The target is a NusG-like N-terminal domain-containing protein.

Target sequence: MEATERDIKKWYPVCTQSRAEKKAYSELTRKNITSYLPLQRQMKQWSDRKKWVEEPLIRSYLFVHISRQQQAEVLMTSGIARFIYFSGHIASMPEQQIEQLKLLTASPYELEITENNLLEGEKITIKAGPLQGMSGEVVAYRSQKKLLVRMTELNHAILVHIPASLIGRR

Starting binder sequence: MTVEEKVRRVAEKYGVDPEEIKREFFEIMREKLVEEYSDEELEELFEENVDIFLEYYEEKMRREREREQ

In silico complex, binder last:
């Protein structure tokens, strides 16, 4: 039982130091450790010009797909500070949630990260467009309806700026 | 078990001072982290990472004992 559990690969969130996300991702890749760093393109002001840059969507976090016996190797990787714990156990993410992150970051919609403290909204499943099939909650945010996707294990959530016509459906 | 109890058990198993285990964690983290952390911050990281670190430490000690035999 324990040997089988130690061989199973799961997705784990890890915390990095601030501004060390890309370095940690690069080091993990060099070690042949499967990892995912969600990036979001942002327009940045640079002197008198604007420039597109890719920034970590969730600051100080990335995800590793590893077995239990690889956890120490990840922890010892430059830039990695810690794993996330829930009730004495290292938190892991369902693979579906990682795929949701990949769909969100590949979509044309603006994403905003917030703490997982918004009141529960009406549950929906998107029926059309790039996020077809994704489930989330309809919430009011700054006087607009938004799609909310919760990442409970991280105590974070994603606000998706999606056309209102797609949000009102069941 | 508390963090202190976990560390003490491993220390007794390998005949080392429990503070030596924690000191090794501090040294490793200072080397690999980009920004300097205070001793209080390193203590918090140790507590958060103790299970993973102790597994690493035991594997290291097992390898050292095998080389001596």
């Amino acid at each position: 039982m324990e040997a089988t559990e130690r061989d199973i690969k799961k997705w784990y969130p890890v915390c990095t130091q601030s501004r060390a996300e890309k370095k940690a991702y690069s080091e993990l890749t060099r070690k042949n450790i499967t990892s995912y760093l969600p990036l979001q393109r942002q327009m940045k002001q640079w002197s008198d010009r604007k420039k597109w840059v890719e920034e970590p969507l969730i600051r100080s976090y990335l995800f590793v797909h590893i077995s239990r016996q690889q956890q120490a190797e990840v922890l010892m990787t430059s830039g990695i500070a810690r794993f996330i714990y829930f009730s004495g156990h290292i938190a892991s993410m369902p693979e579906q949630q990682i795929e949701q992150l990949k769909l969100l970051t590949a979509s044309p919609y603006e994403l905003e990260i917030t703490e997982n403290n918004l009141l529960e909204g009406e549950k929906i499943t998107i029926k059309a467009g790039p996020l077809q099939g994704m489930s989330g909650e309809v919430v009011a945010y700054r006087s607009q309806k938004k799609l909310l996707v919760r990442m409970t294990e991280l105590n974070h959530a994603i606000l998706v700026h999606i056309p209102a016509s797609l949000i009102g459906r069941r | 078990m508390t963090v202190e109890e976990k560390v003490r058990r491993v220390a007794e198993k390998y005949g080392v001072d429990p503070e030596e285990i924690k000191r090794e964690f501090f040294e490793i983290m200072r080397e690999k982290l980009v920004e300097e952390y205070s001793d209080e911050e390193l203590e918090e990281l140790f507590e958060e990472n103790v299970d993973i670190f102790l597994e690493y430490y035991e594997e290291k000690m097992r390898r050292e004992r095998e080389r001596e035999q």

Every structure and binding outcome here is a computed prediction, and none has been measured.

## Design 1: K32V

Lys32, in the binder's second helix, hydrogen-bonds to the target backbone at Leu75, Thr77 and Ile80 and packs against Met76. Its own backbone bonds to Ser78 and Gly79. With K32V, predicted binding is much weaker, and no reliable bound structure emerges. Valine is short and has no amino group, so it probably cannot replace lysine's bonds to the target backbone.

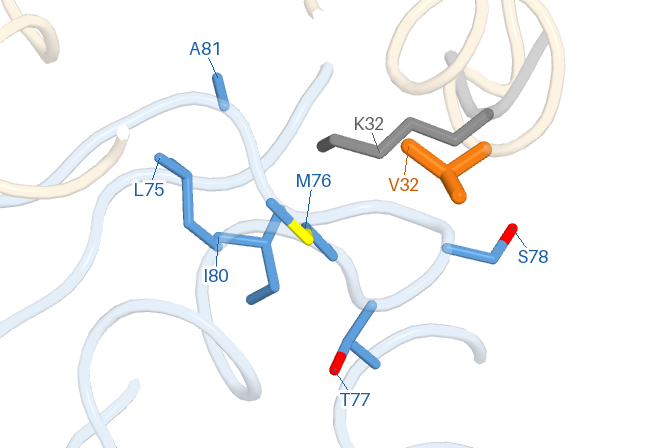
K32V beside target residues Leu75 to Ser78, with the old side chain in gray, the new one in orange and the target in blue. Dashes in these pictures mark polar contacts in a single prediction; only those that persist from model to model count as bonds in the text.

## Design 2: L33I

Binder Leu33 sits in the loop after helix 2, resting on the target's Gln17. L33I leaves predicted binding about the same, and the starting design remains the parent sequence. Isoleucine still touches Gln17, as suits a hydrophobic residue of equal size. Elsewhere, binder Met29 shifts from target Leu75 to Ala81, and binder Asn49 loses its contacts with Ala81 and Arg82, at no apparent net cost.

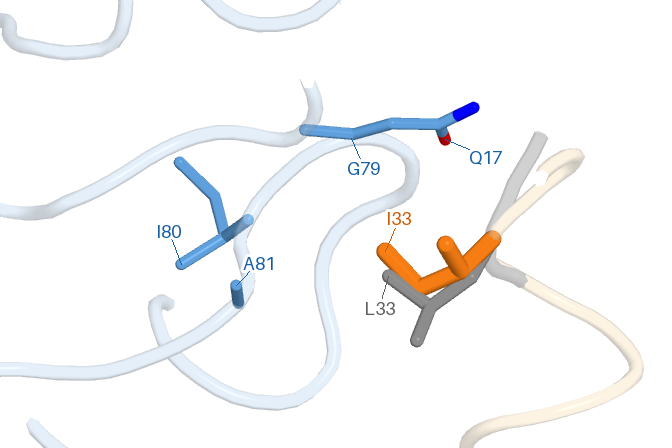
L33I with target residues Gln17, Gly79, Ile80 and Ala81.

## Design 3: M29Q and L45P

Met29, in binder helix 2, leans on target Leu75, while Leu45, in helix 3, lies against Ala81 and Arg82. The design carrying M29Q and L45P is expected to be a weaker binder, and its placement on the target is uncertain. Glutamine puts a polar group against a leucine, and proline tends to disrupt a helix. Either could be responsible.

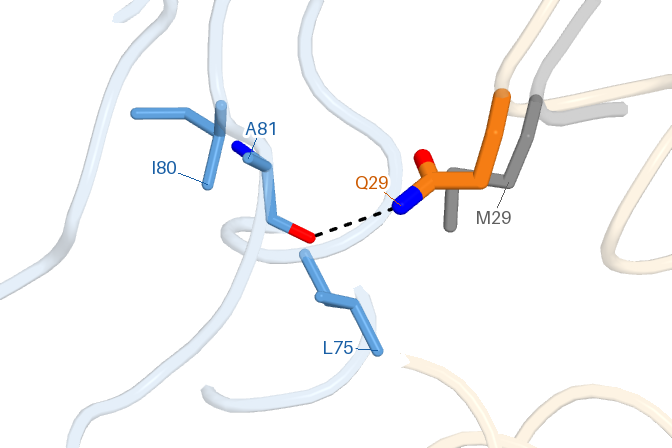
M29Q with target residues Leu75, Ile80 and Ala81.

## Design 4: I28Y

Ile28, in binder helix 2, packs against the target's Met76. I28Y weakens predicted binding. The model cannot place this variant with confidence, but the larger aromatic ring may fit poorly where the compact isoleucine sits.

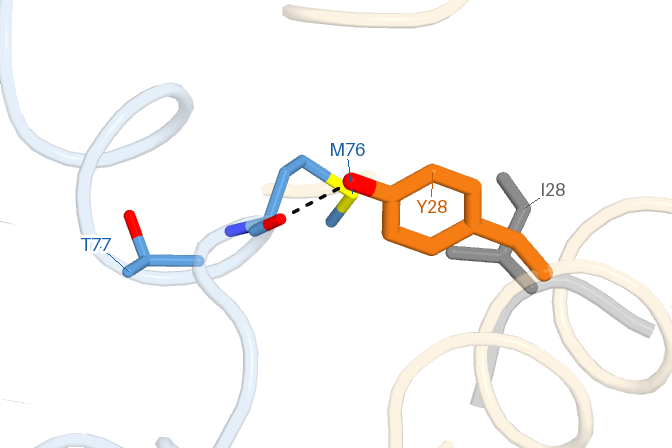
I28Y with target residues Met76 and Thr77.

## Design 5: E35I and I52V

Binder Glu35, in the loop, uses its backbone to hydrogen-bond to target Gln17. Ile52, in helix 3, nestles among the target's Gln71, Ala72, Leu75, Phe83 and Ile90. Combining E35I with I52V gives weaker predicted binding and no dependable complex. Valine is one carbon shorter and may underfill that largely hydrophobic pocket, though the loop mutation could also contribute.

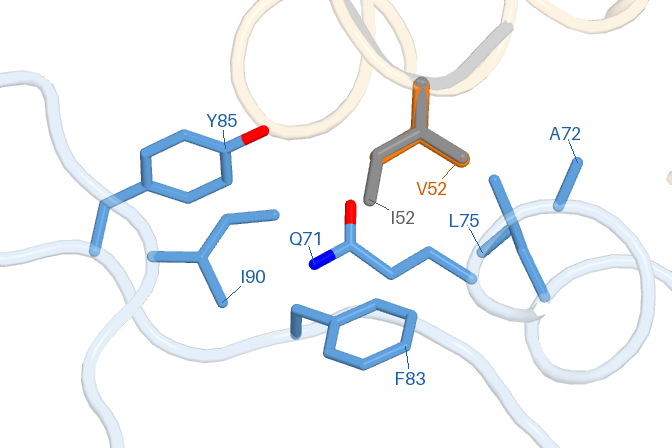
I52V, laid onto the parent's pose, with target residues Gln71, Ala72, Leu75, Phe83 and Ile90.

## Design 6: E35A and Y56L

E35A changes the same loop residue that bonds to Gln17, and Y56L replaces a helix 3 tyrosine lying on target Met76. This design is expected to be a much weaker binder. Its bound arrangement is unresolved. Aromatic rings pair well with methionine, so losing the ring is a plausible cause, but the effects of the two mutations cannot be separated.

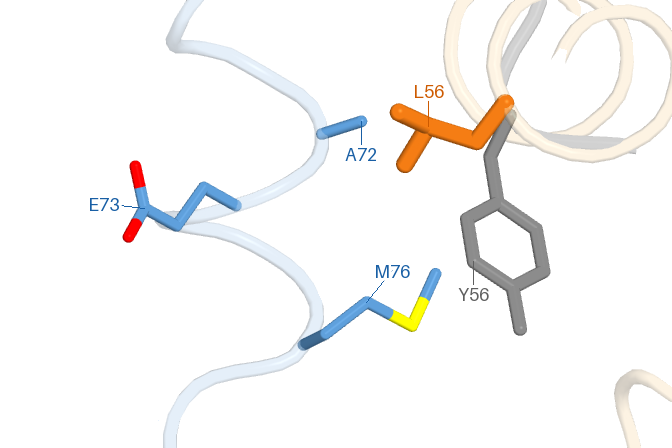
Y56L, laid onto the parent's pose, with target residues Ala72, Glu73 and Met76.

## Design 7: I52N

I52N changes only the binder isoleucine that fills the pocket around target Leu75 and Phe83. Predicted binding falls sharply, and the model finds no convincing way to dock the binder. Asparagine is similar in size but polar, and burying its amide among mostly nonpolar side chains is probably costly.

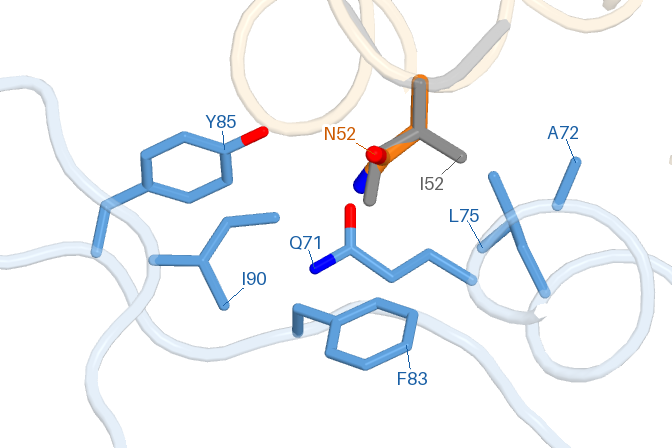
I52N, laid onto the parent's pose, with target residues Gln71, Ala72, Leu75, Phe83 and Ile90.

## Design 8: E55K

Glu55, in binder helix 3, has no consistent contact with the target in the parent sequence. E55K reverses its charge, and the result is expected to be a much weaker binder. There is no trustworthy structure to inspect, but the target's Arg6 and Arg68 lie near this position. They may attract a glutamate and repel a lysine even without steady contact.

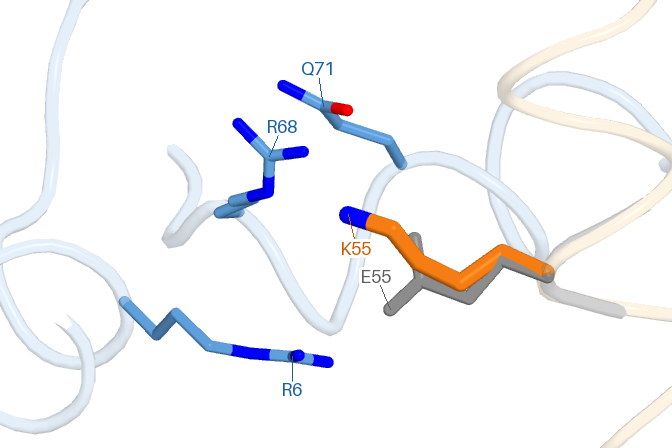
E55K, laid onto the parent's pose, with target residues Arg6, Arg68 and Gln71.

## Design 9: E35K and Y56Q

This design pairs E35K, at the loop's backbone bond to target Gln17, with Y56Q, at the helix 3 contact with Met76. Predicted binding is weaker, with no well-defined complex. Glutamine, like leucine before it, lacks a ring to lay on the methionine. Glu35 has again changed too, so the loss cannot be pinned on either position.

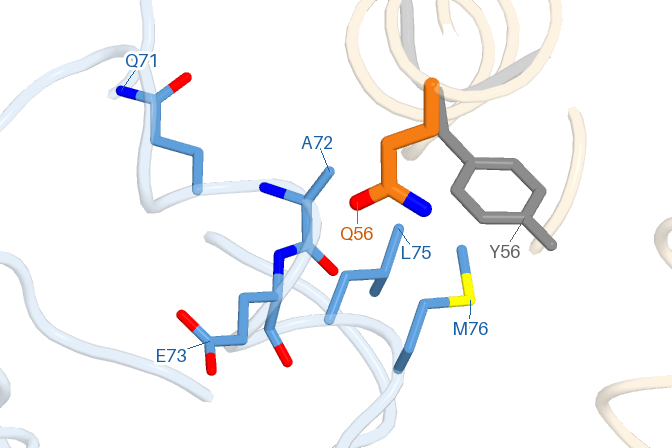
Y56Q, laid onto the parent's pose, with target residues Ala72, Leu75 and Met76.

## Design 10: E55R

E55R puts arginine in place of the binder glutamate that sits near the target without steadily touching it. Predicted binding is much weaker, and the docking is again uncertain. Lysine and arginine end in different groups but share a charge, which strengthens the inference that the nearby target arginines disfavor a positive residue here.

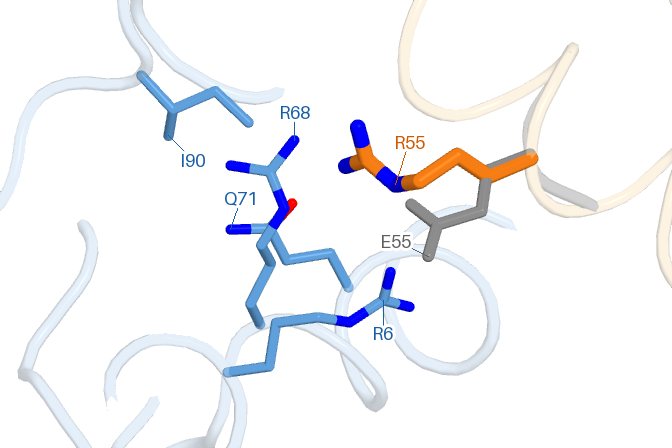
E55R, laid onto the parent's pose, with target residues Arg6, Arg68, Gln71 and Ile90.

## Design 11: M29F

M29F swaps the helix 2 methionine resting on target Leu75 for phenylalanine. The design is expected to be a stronger binder and becomes the parent sequence. Phe29 keeps the Leu75 contact and also reaches Met76. A broad, rigid ring probably covers this hydrophobic patch better than methionine's thin, flexible chain.

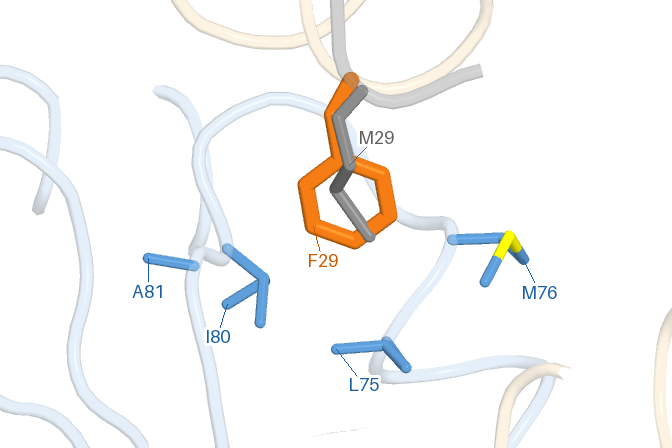
M29F with target residues Leu75, Met76, Ile80 and Ala81.

## Design 12: K32I

K32I replaces the binder lysine that bonds to the target backbone at Leu75, Thr77 and Ile80. Against the new parent sequence, predicted binding is much weaker. Ile32 still packs against Met76 and keeps the backbone bond to Ser78, but the side-chain hydrogen bonds are gone, along with the backbone link to Gly79. Hydrophobic contact alone appears insufficient here.

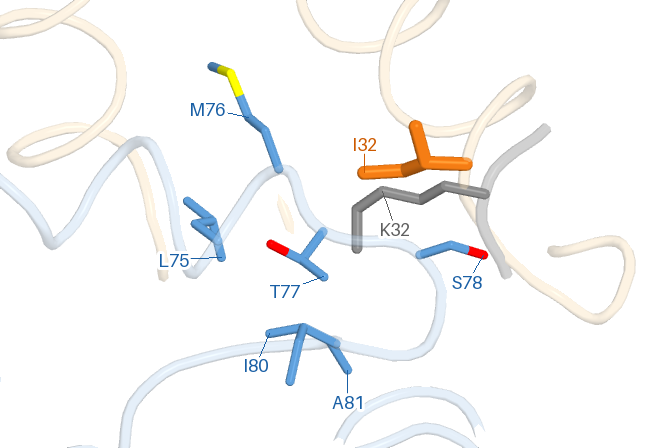
K32I with target residues Leu75 to Ser78, Ile80 and Ala81.

## Design 13: K32M

K32M exchanges that same lysine, with its backbone partners and Met76 contact, for another long, unbranched side chain. This design is expected to be a much weaker binder, and it settles into no clear position on the target. Methionine offers much of lysine's reach without the charged tip, suggesting that the tip is what matters.

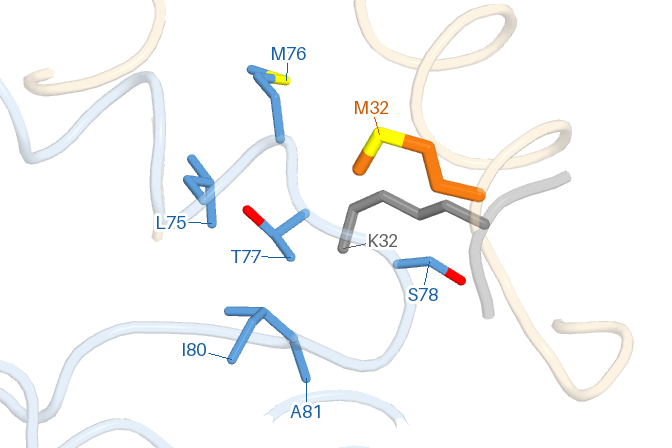
K32M with target residues Leu75 to Ser78, Ile80 and Ala81.

## Design 14: I52F

I52F puts an aromatic ring where the binder's isoleucine meets target Gln71, Ala72, Leu75, Phe83 and Ile90. Predicted binding drops steeply, leaving no credible bound model. Phenylalanine is hydrophobic but may be too bulky. Taken with the valine and asparagine designs, this suggests a pocket selective for both size and polarity.

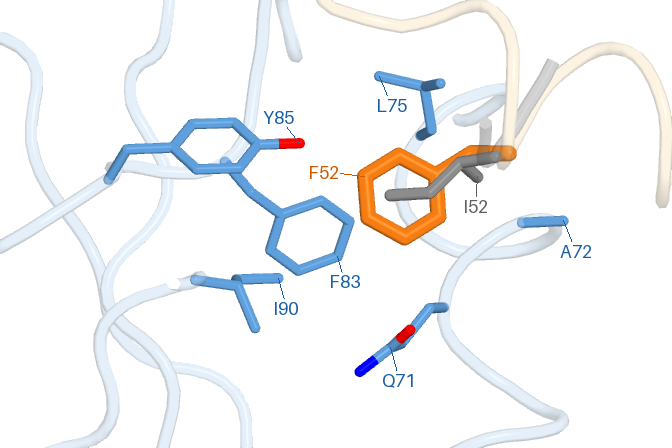
I52F with target residues Gln71, Ala72, Leu75, Phe83 and Ile90.

## Design 15: E48A

Glu48, in binder helix 3, forms a salt bridge with the target's Arg82. With E48A, predicted binding is stronger, and this design takes over as the parent sequence. Ala48 only grazes Arg82 and Tyr85, so the contacts do not explain the gain. An exposed salt bridge may be worth little, and alanine may help by stabilizing the helix.

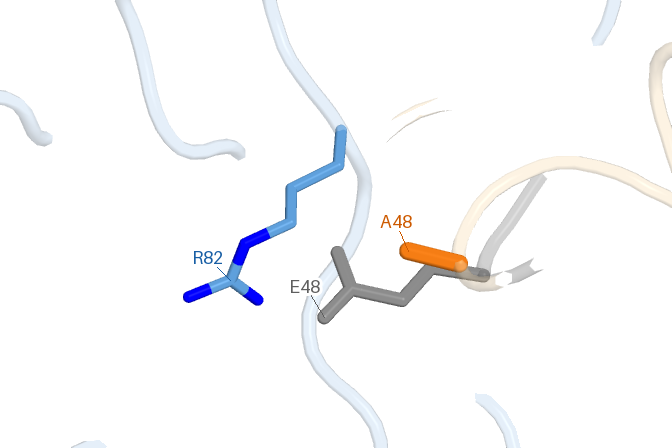
E48A with target residue Arg82.

## Design 16: K32R

K32R keeps the positive charge of the binder lysine that ties into the target backbone at Leu75, Thr77 and Ile80. The design is expected to be a much weaker binder. Arg32 retains the Met76 packing and the Ser78 backbone bond, and binder Val34 gains contact with Gln17. However, the arginine hydrogen-bonds to the Met76 backbone in place of lysine's partners and comes close to the like-charged target Lys31. The site seems to need lysine's compact amino group, which the wide, flat end of arginine cannot mimic.

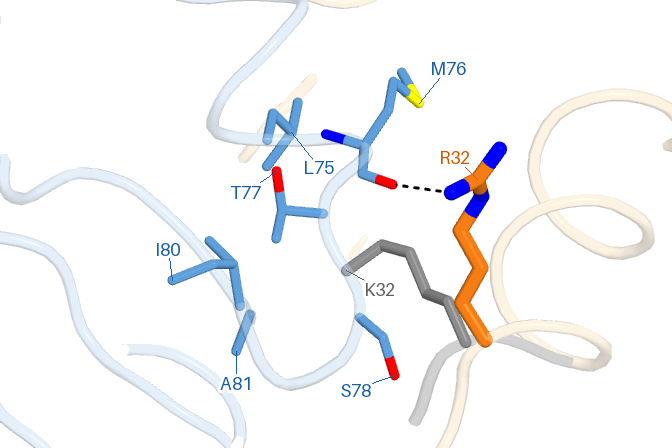
K32R with target residues Leu75 to Ser78, Ile80 and Ala81.

## Design 17: E31R

Glu31, in binder helix 2, makes no lasting contact with the target. Predicted binding is essentially unchanged by E31R, so the parent sequence stays as it is. Arg31 finds no partner either. Unlike position 55, this site has no target residue close by, which probably explains why it tolerates a charge reversal.

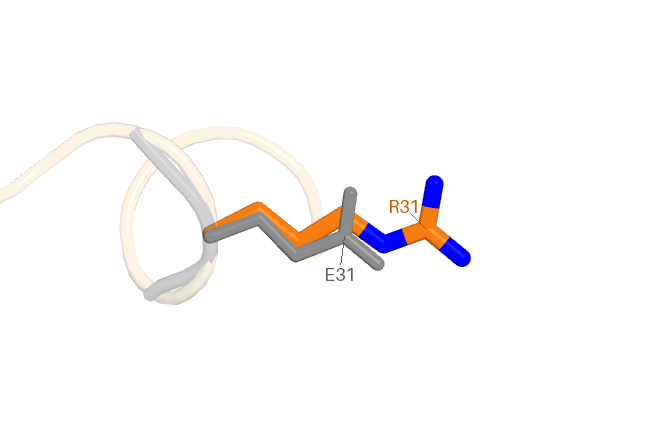
E31R, with no target residue near enough to be drawn.

## Design 18: F26R and L33S

Binder Phe26, in helix 2, does not regularly touch the target, while Leu33, in the loop, rests on Gln17. Together, F26R and L33S give stronger predicted binding, and both are carried forward. Arg26 also stays clear of the target, Ser33 only brushes Gln17, and binder Phe29 gains contact with Ala81. Removing these hydrophobic side chains may let the helix and loop settle differently, but neither mutation can be credited alone.

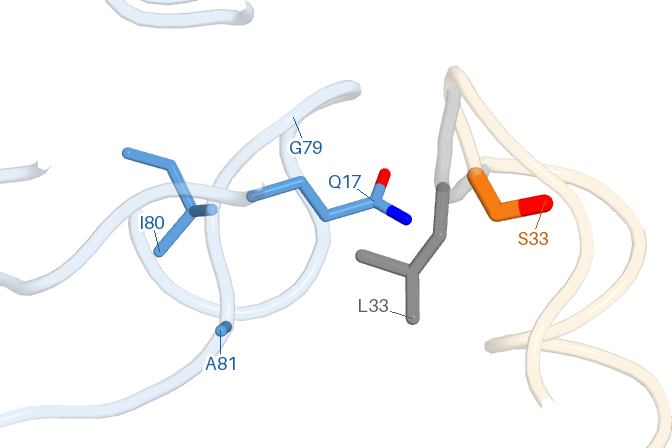
L33S with target residues Gln17, Gly79, Ile80 and Ala81.

## The final design

The best design carries F26R, M29F, L33S and E48A. It has a confidently modelled interface and is expected to be a much stronger binder than the starting design.

Final binder sequence: MTVEEKVRRVAEKYGVDPEEIKREFREIFREKSVEEYSDEELEELFEANVDIFLEYYEEKMRREREREQ

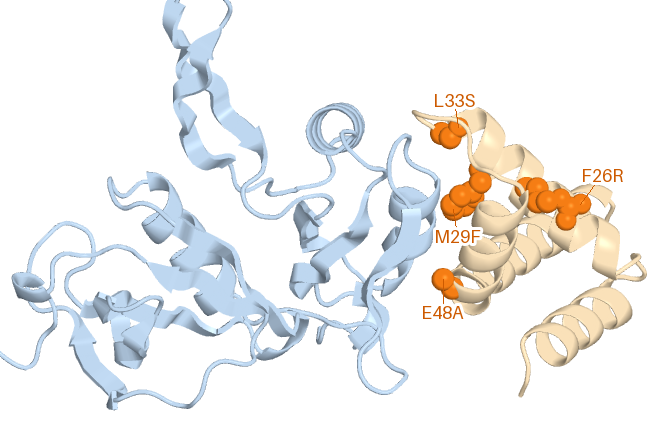
The final complex, with the target in pale blue, the binder in pale orange and the side chains that differ from the start as orange spheres.

## What this target wants

The predictions favor two anchors on the binder. Lys32 bonds to the target backbone at Leu75, Thr77 and Ile80, and neither hydrophobic residues nor arginine can stand in for it. Ile52 fills the pocket formed by Gln71, Ala72, Leu75, Phe83 and Ile90, where polar or bulkier residues, and possibly smaller ones, are best avoided.

Around these anchors, the modelled interface favors hydrophobic cover for the target's Leu75, Met76 and Ala81. Phenylalanine outperforms methionine at binder position 29, Leu45 meets Ala81, and Phe53 and Tyr56 lie on Met76, while tyrosine is disfavored at position 28. Binder Asn49 adds a hydrogen bond to the Ala81 backbone, and the loop holds Gln17 through the backbones of Val34 and Glu35 and the side chain of Tyr37.

The predicted value of charge depends on its location. Binder position 48 does better as alanine despite losing a salt bridge, and position 31 accepts either charge. At position 55, the predictions favor avoiding lysine and arginine and keeping glutamate, which in the final model forms a salt bridge with the target's Arg68.